The target is the chemotaxis protein CheY from Hyphomicrobiales.

Target sequence: MKEDAHVLIVDDDKDIRDLLHEFLKRRGMRVSIAHDGEEMHDVMSRTAVDLIILDVMLPGKSGIEICQDIRRHSRVPIIMLTAIADAADKILGLEIGADDYLAKPFDPRELLARIRAVLRRLENNRAPSRPVHS

Starting minibinder: RRRRRRRRRLRRRLFRLLRRLIRRGGSLNFDDFKAEADIVVAADAEDDDDDDDDLAAAIADVLDEFYSLLMPYFSRAKMERRRRRRRQ

A model of the two together, with the target as the first chain:
Amino acid sequence: MKEDAHVLIVDDDKDIRDLLHEFLKRRGMRVSIAHDGEEMHDVMSRTAVDLIILDVMLPGKSGIEICQDIRRHSRVPIIMLTAIADAADKILGLEIGADDYLAKPFDPRELLARIRAVLRRLENNRAPSRPVHS
Amino acid sequence: RRRRRRRRRLRRRLFRLLRRLIRRGGSLNFDDFKAEADIVVAADAEDDDDDDDDLAAAIADVLDEFYSLLMPYFSRAKMERRRRRRRQ
């Protein structure tokens, strides 16, 4: 409503990053990209990020480890991108504080819907509109 | 009417482009698709109509269809590269 949501995509695959960048940008989002956890940290230090899309399968520090690191000091929403055959990564991701997951291969339109659902949940938590009682 | 016909033509051109890129062998990448798609889009948008907003929306709809087709392809290709690396 006020500002375009700022989404950060963390994935080491250039084709995936660039495709999602173009797709989400055309849907009215501000988009940043990072190819690993270090670049992600640089982006987050320079600007506010409303949601992170985080691939589990990264070289070096995995997406699970990165999610754990973020949760030590931030509640920023995280959607994990996981391998479809690895249910343990899905469960672990949610247990360590991810807000949603999406199995590969995926349709970017489904990702958009999940982004919107997560952001809507945060809006609802800001200011409950109903009094409980008198 | 005219917007619907333009969209059909653009979709057909982009499908032909995609099939051509896949048939060349090697890996399909987003940069090659985007560069060729931009040329196709520019050629299709040579009309100097005042319908720039309608044209932009039609182009975006068609490109979204192709991005939805390409994303699973890139995801599978990434997973296969990672499997191959781990087996080595």
């Amino acid at each position: 409503m006020k500002e375009d949501a700022h989404v950060l995509i963390v994935d080491d695959d250039k084709d995936i990053r660039d495709l999602l960048h173009e797709f989400l940008k055309r849907r009215g989002m501000r988009v940043s990209i990072a190819h690993d956890g270090e670049e992600m940290h640089d982006v987050m230090s320079r600007t506010a990020v409303d949601l992170i899309i985080l691939d589990v399968m990264l070289p070096g520090k995995s997406g699970i480890e990165i999610c754990q690191d973020i949760r030590r000091h931030s509640r920023v929403p995280i959607i994990m991108l996981t391998a479809i055959a690895d249910a343990a990564d899905k469960i672990l991701g949610l247990e360590i504080g991810a807000d949603d997951y999406l199995a590969k291969p995926f349709d970017p339109r489904e990702l958009l819907a999940r982004i919107r659902a997560v952001l809507r949940r945060l809006e609802n938590n800001r200011a409950p509109s109903r009094p409980v009682h008198s | 009417r005219r917007r619907r016909r333009r969209r059909r033509r653009l979709r057909r051109r982009l499908f032909r482009l995609l099939r051509r890129l896949i048939r060349r062998g090697g890996s399909l990448n987003f940069d090659d698709f985007k560069a060729e798609a931009d040329i196709v889009v520019a050629a299709d948008a040579e009309d100097d109509d005042d319908d720039d907003d309608d044209l932009a929306a039609a182009i975006a709809d068609v490109l979204d269809e192709f991005y939805s087709l390409l994303m699973p392809y890139f995801s599978r290709a990434k997973m296969e590269r990672r499997r191959r690396r781990r087996r080595q």

Every structure and outcome described here comes from a model's prediction, and none has been measured in an experiment.

What happens when the binder takes Leu28Phe and Asn29Tyr, putting aromatic rings on two loop residues that only graze the target's Asp15? The mutant is a poorer predicted binder, and the start remains the working design. The model cannot place it with confidence. Two bulky rings may crowd this loop, though neither can be blamed alone.

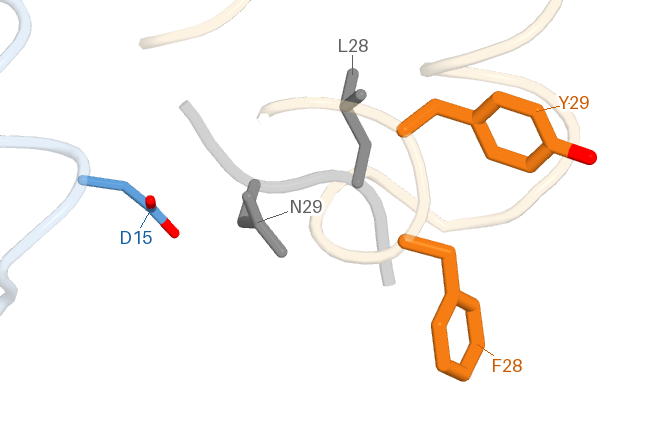
Leu28Phe and Asn29Tyr near the target's Asp15, overlaid on the earlier pose, with old side chains gray, new ones orange and target residues blue. These views use one predicted model apiece and draw its polar contacts as dashes; only those that persist from model to model count as bonds in the text.

How does the third helix respond to Ser75Lys and Arg82Lys, where the serine rests against the target's Lys104 and Pro105 and the arginine against its Met57? The result is a poorer predicted binder, so both are dropped. No reliable pose emerges. A lysine at 75 might be repelled by Lys104, but the change at 82 could also contribute.

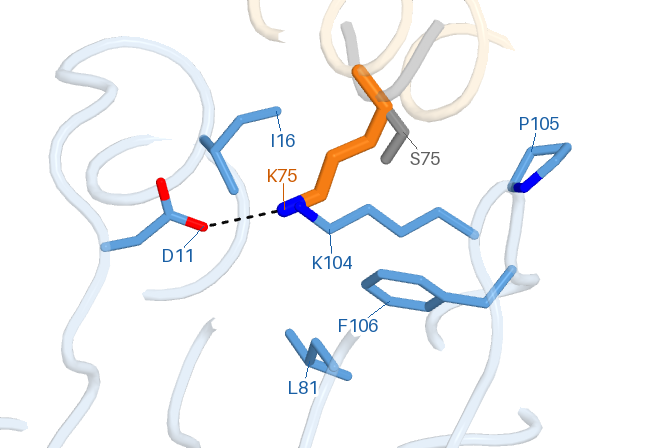
Ser75Lys with the target's Ile16, Lys104, Pro105 and Phe106.

What about Tyr67Asp, which replaces a third-helix ring lying across the target's Leu19, Glu22, Phe23 and Arg26? This makes a poorer predicted binder and is set aside. Its placement is uncertain. Aspartate probably cannot cover the hydrophobic Leu19 and Phe23, and it would bring a negative charge close to Glu22.

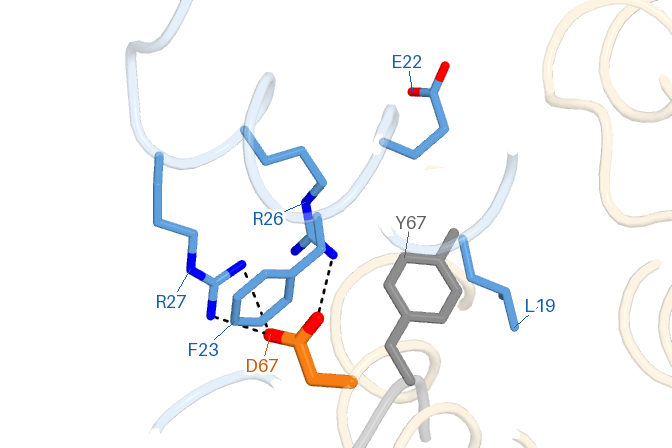
Ser-sized or not, the Tyr67Asp side chain is shown with the target's Leu19, Glu22, Phe23 and Arg26.

Where do Phe30Tyr and Phe74Val lead? Phe30, in the binder's second helix, touches the target's Asp15, Asp18, Leu19 and Glu22, and hydrogen-bonds to Asp15 through a backbone atom. Phe74, in the third helix, also touches Asp15 and Leu19. The mutant is a poorer predicted binder and is discarded. With no dependable pose, the cause is open: a new hydroxyl may sit badly near the acids, or valine may leave Leu19 less covered.

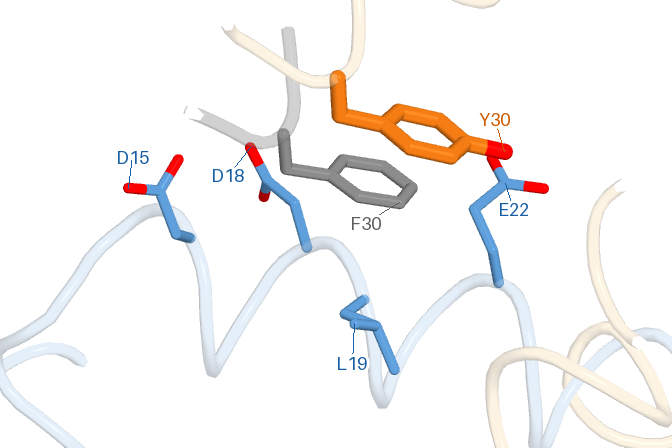
Phe30Tyr overlaid on the earlier pose, with the target's Asp15, Asp18, Leu19 and Glu22.

What does Lys78Arg do? This third-helix lysine forms salt bridges with the target's Asp11, Asp12 and Asp55, touches Asp13 and Ile16, and lies near the like-charged Lys104. Arginine gives a poorer predicted binder, so lysine stays. The model finds no convincing pose. Since the charge is unchanged, lysine's compact tip may simply suit this acidic cluster better than a broad guanidinium group.

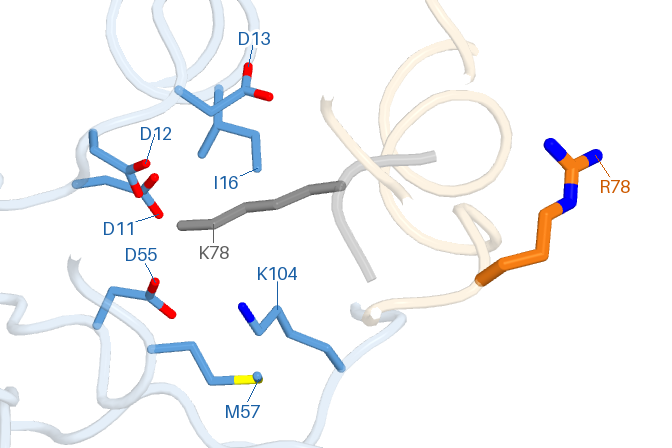
Lys78Arg overlaid on the earlier pose, with the target's Asp11, Asp12, Asp55 and Lys104.

And Phe74Asn with Lys78Leu, replacing the ring on the target's Leu19 and the lysine among its aspartates? This pair yields a poorer predicted binder and is not kept. Its pose is unresolved. A polar group facing a leucine and a hydrophobic one facing acids are both plausible liabilities.

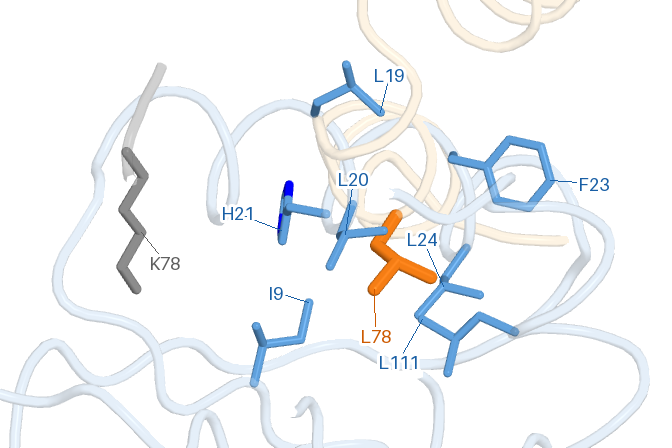
Lys78Leu overlaid on the earlier pose, with target residues including Leu19, Leu20 and Phe23.

How do Phe30Met and Asp64Gly fare? Phe30 lies along the target helix from Asp15 to Glu22, while Asp64, in the binder's third helix, touches the target's Phe23 and pairs with Arg26 and Arg27. The mutant is a poorer predicted binder, leaving the working design unchanged. It has no trustworthy pose. Glycine cannot make those salt bridges and tends to loosen helices, although losing the ring at 30 may matter too.

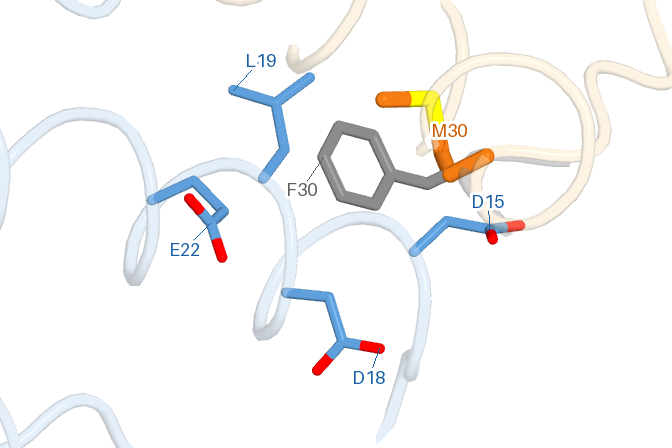
Phe30Met overlaid on the earlier pose, with the target's Asp15, Asp18, Leu19 and Glu22.

What comes of Ser75Tyr, at the small residue beside the target's Lys104 and Pro105? It makes a better predicted binder and becomes the working design. Tyrosine touches the same two residues. Its ring probably offers more surface to the proline and to the lysine's hydrocarbon stem, without adding charge.

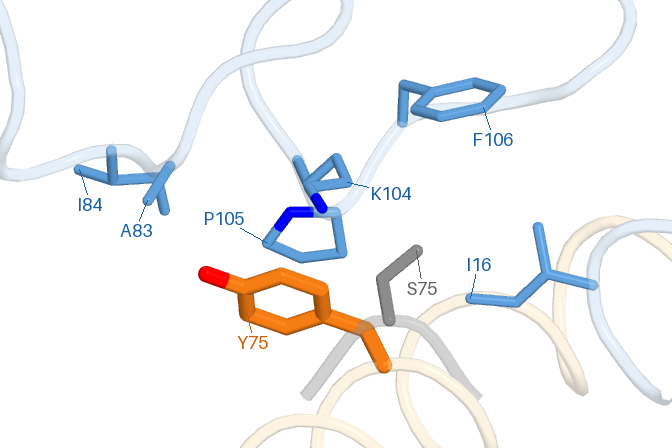
Ser75Tyr with the target's Ile16, Lys104, Pro105 and Phe106.

How does Tyr75Arg compare, with another large side chain replacing that ring against the target's Lys104 and Pro105? The mutant is a far poorer predicted binder, and tyrosine is retained. No confident placement is found. Size alone seems insufficient, and both mutants carrying a positive charge here are consistent with repulsion from Lys104.

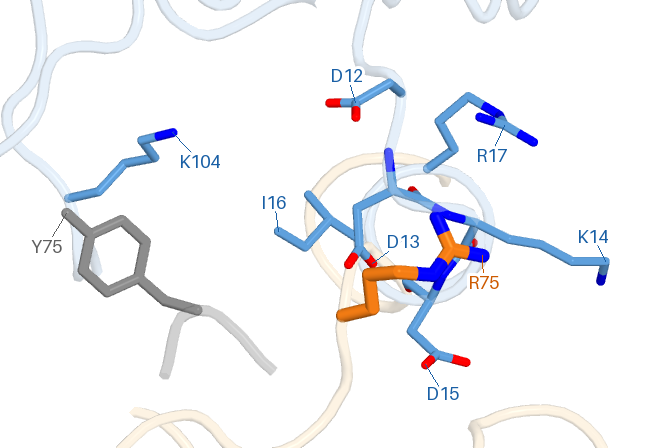
Tyr75Arg overlaid on the earlier pose, with the target's Asp15, Ile16 and Lys104.

What follows from Tyr67Gln, a neutral polar replacement for the ring now touching the target's Leu19, Glu22 and Phe23? A far poorer predicted binder results, and it goes no further. The pose is again uncertain. Glutamine lacks aspartate's charge, so the loss of aromatic surface is the likelier common cause.

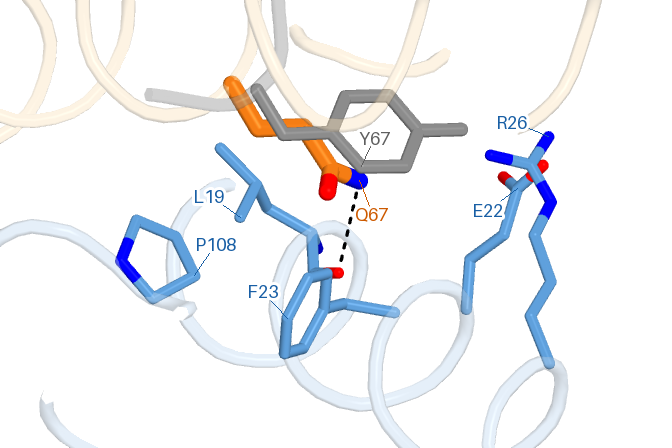
Tyr67Gln with the target's Leu19, Glu22, Phe23 and Arg26.

What if Phe30Tyr, at the ring beside the target's Asp15 and Leu19, is paired with Leu63Trp, at a third-helix leucine that brushes its Arg26? This is a far poorer predicted binder, so neither is adopted. The model cannot settle on a pose. Either the hydroxyl or tryptophan's bulk could be responsible, since Phe30Tyr has not been tested alone.

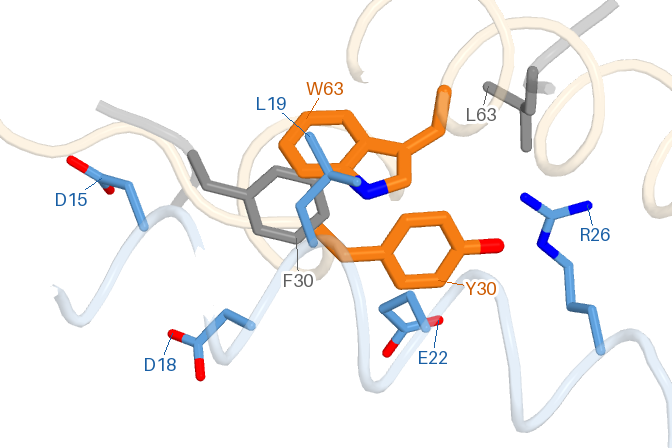
Phe30Tyr and Leu63Trp overlaid on the earlier pose, with the target's Asp15, Leu19, Glu22 and Arg26.

What is the effect of Ala60Asp and Arg85Leu, both in the third helix? Ala60 has a backbone hydrogen bond with the target's Arg26, and Arg85 has no lasting contact. Together they give a better predicted binder, the new working design. Asp60 forms a salt bridge with Arg26 as the binder's Asp64 loses its own, and Leu85 stays out of contact. Another acid near the target's arginines may help, but the two substitutions cannot be separated.

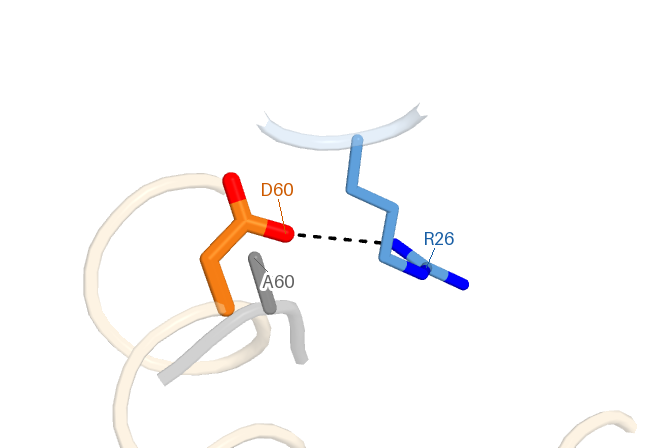
Ala60Asp with the target's Arg26.

How does Lys78Arg, in the target's aspartate cluster, behave alongside Arg81Glu, which replaces a third-helix residue salt-bridged to the target's Asp13? The mutant is a poorer predicted binder and is left behind. Arg78 keeps all three salt bridges and adds a hydrogen bond to the backbone of the target's Met57, but Glu81 makes no steady contact. Elsewhere, the binder's Phe74 reaches Ile16 and its Asp64 leaves Phe23. Losing the Asp13 pairing may be costly, although arginine at 78 was also unfavorable alone.

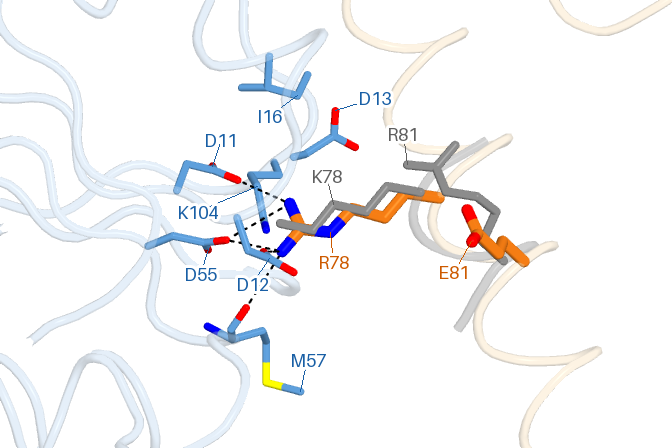
Lys78Arg and Arg81Glu with the target's Asp11, Asp12, Asp13, Asp55 and Met57.

What do Arg7Gln and Ser68Ala bring? Arg7, in the first helix, has no steady target contact, while Ser68, in the third, hydrogen-bonds to the target's Asp107 and Arg109. The pair produces a better predicted binder and is carried forward. Gln7 remains uninvolved, and Ala68 only skims Asp107, Pro108 and Arg109. However, the binder's Leu70 now meets the target's Leu19, and Tyr75 reaches Ile16 and Phe106. The helix may be settling more snugly, with hydrophobic contact outweighing the lost hydrogen bonds, though neither substitution is isolated.

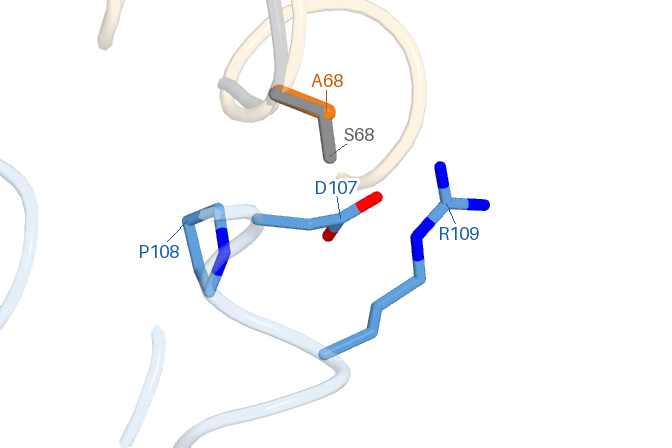
Ser68Ala with the target's Asp107, Pro108 and Arg109.

How does Tyr67Gln play out in this working design, where the ring still covers the target's Leu19, Glu22 and Phe23? It is a poorer predicted binder, and Tyr67 stays. This time there is a pose: glutamine touches Leu19 and Phe23 and hydrogen-bonds to Arg26, while the binder's Met79 and Arg82 gain contacts with the target's Met57. These additions apparently do not make up for the ring.

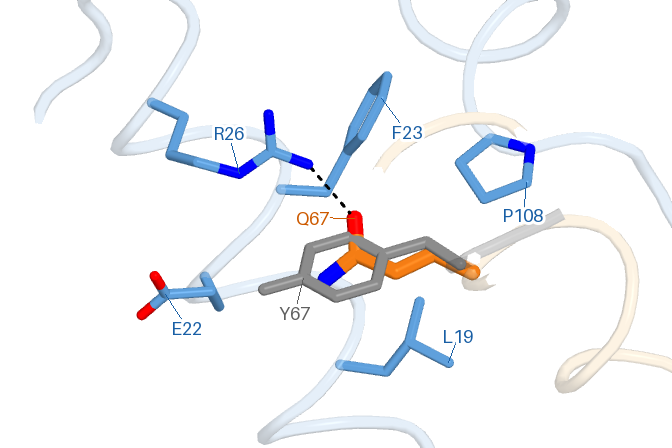
Tyr67Gln with the target's Leu19, Glu22, Phe23 and Arg26.

What about Asp61Val and Arg82Tyr, at third-helix residues that lightly touch the target's Arg27 and Met57, respectively? The mutant is about as good a predicted binder as the working design, which is kept. Val61 loses contact, Tyr82 leans on Met57, and the binder's Lys78 and Met79 also gain contacts there. Gains and losses may cancel, or both sites may matter little.

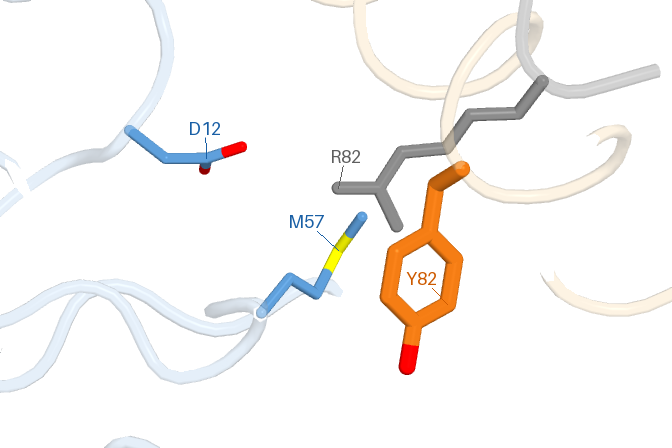
Arg82Tyr with the target's Asp12 and Met57.

What happens with Asn29Thr and Asp51Thr, both in binder loops, where Asn29 grazes the target's Asp15 and Asp51 makes no steady contact? The mutant is a better predicted binder and takes over as the working design. Thr29 still only grazes Asp15 and Thr51 remains uninvolved, so the contacts do not explain the gain.

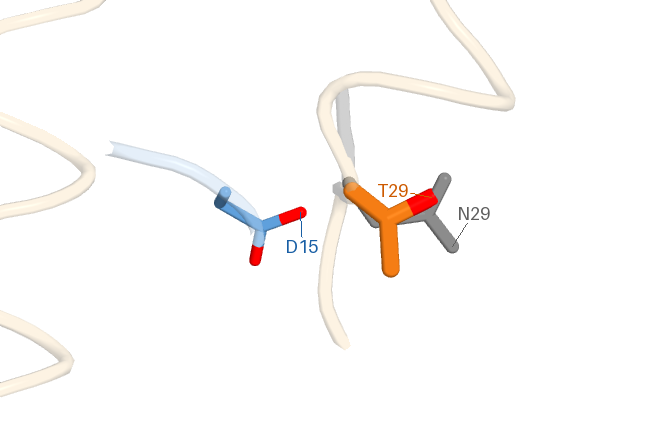
Asn29Thr with the target's Asp15.

That design is the overall best, a far better predicted binder than the start, with a confidently modelled interface. It carries Arg7Gln, Asn29Thr, Asp51Thr, Ala60Asp, Ser68Ala, Ser75Tyr and Arg85Leu.

Final sequence: RRRRRRQRRLRRRLFRLLRRLIRRGGSLTFDDFKAEADIVVAADAEDDDDTDDDLAAAIDDVLDEFYALLMPYFYRAKMERRRRLRRQ

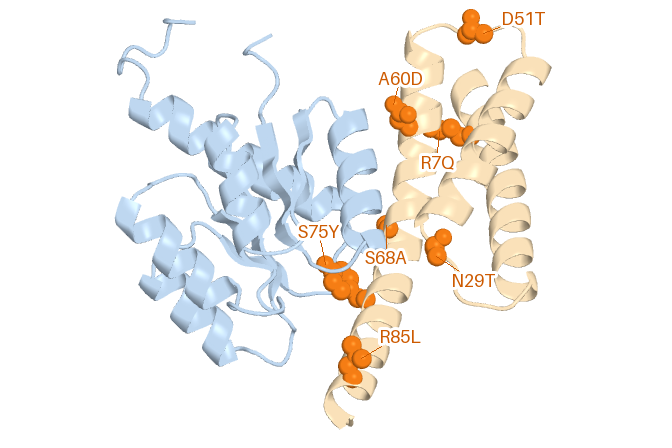
The final complex, with the target pale blue, the binder pale orange and side chains that differ from the start as orange spheres.

The predictions favor a binder that covers the target's hydrophobic patch and complements the charges on either side. In the middle, the binder's Tyr67 lies on Leu19 and Phe23, and Tyr75 on Ile16, Lys104, Pro105 and Phe106. Single substitutions support an aromatic ring at both positions. The binder's Phe30, Leu70, Met71 and Phe74 complete the cover around Leu19, though none was tested alone.

On one flank, the predictions favor lysine at 78 for the target's Asp11, Asp12 and Asp55. On the other, the binder's acids at 60, 61 and 64 meet Arg26 and Arg27, on less direct evidence. Alanine suffices at 68. The choices to avoid are aspartate or glutamine at 67, positive charge at 75, arginine at 78, and paired aromatic rings at 28 and 29.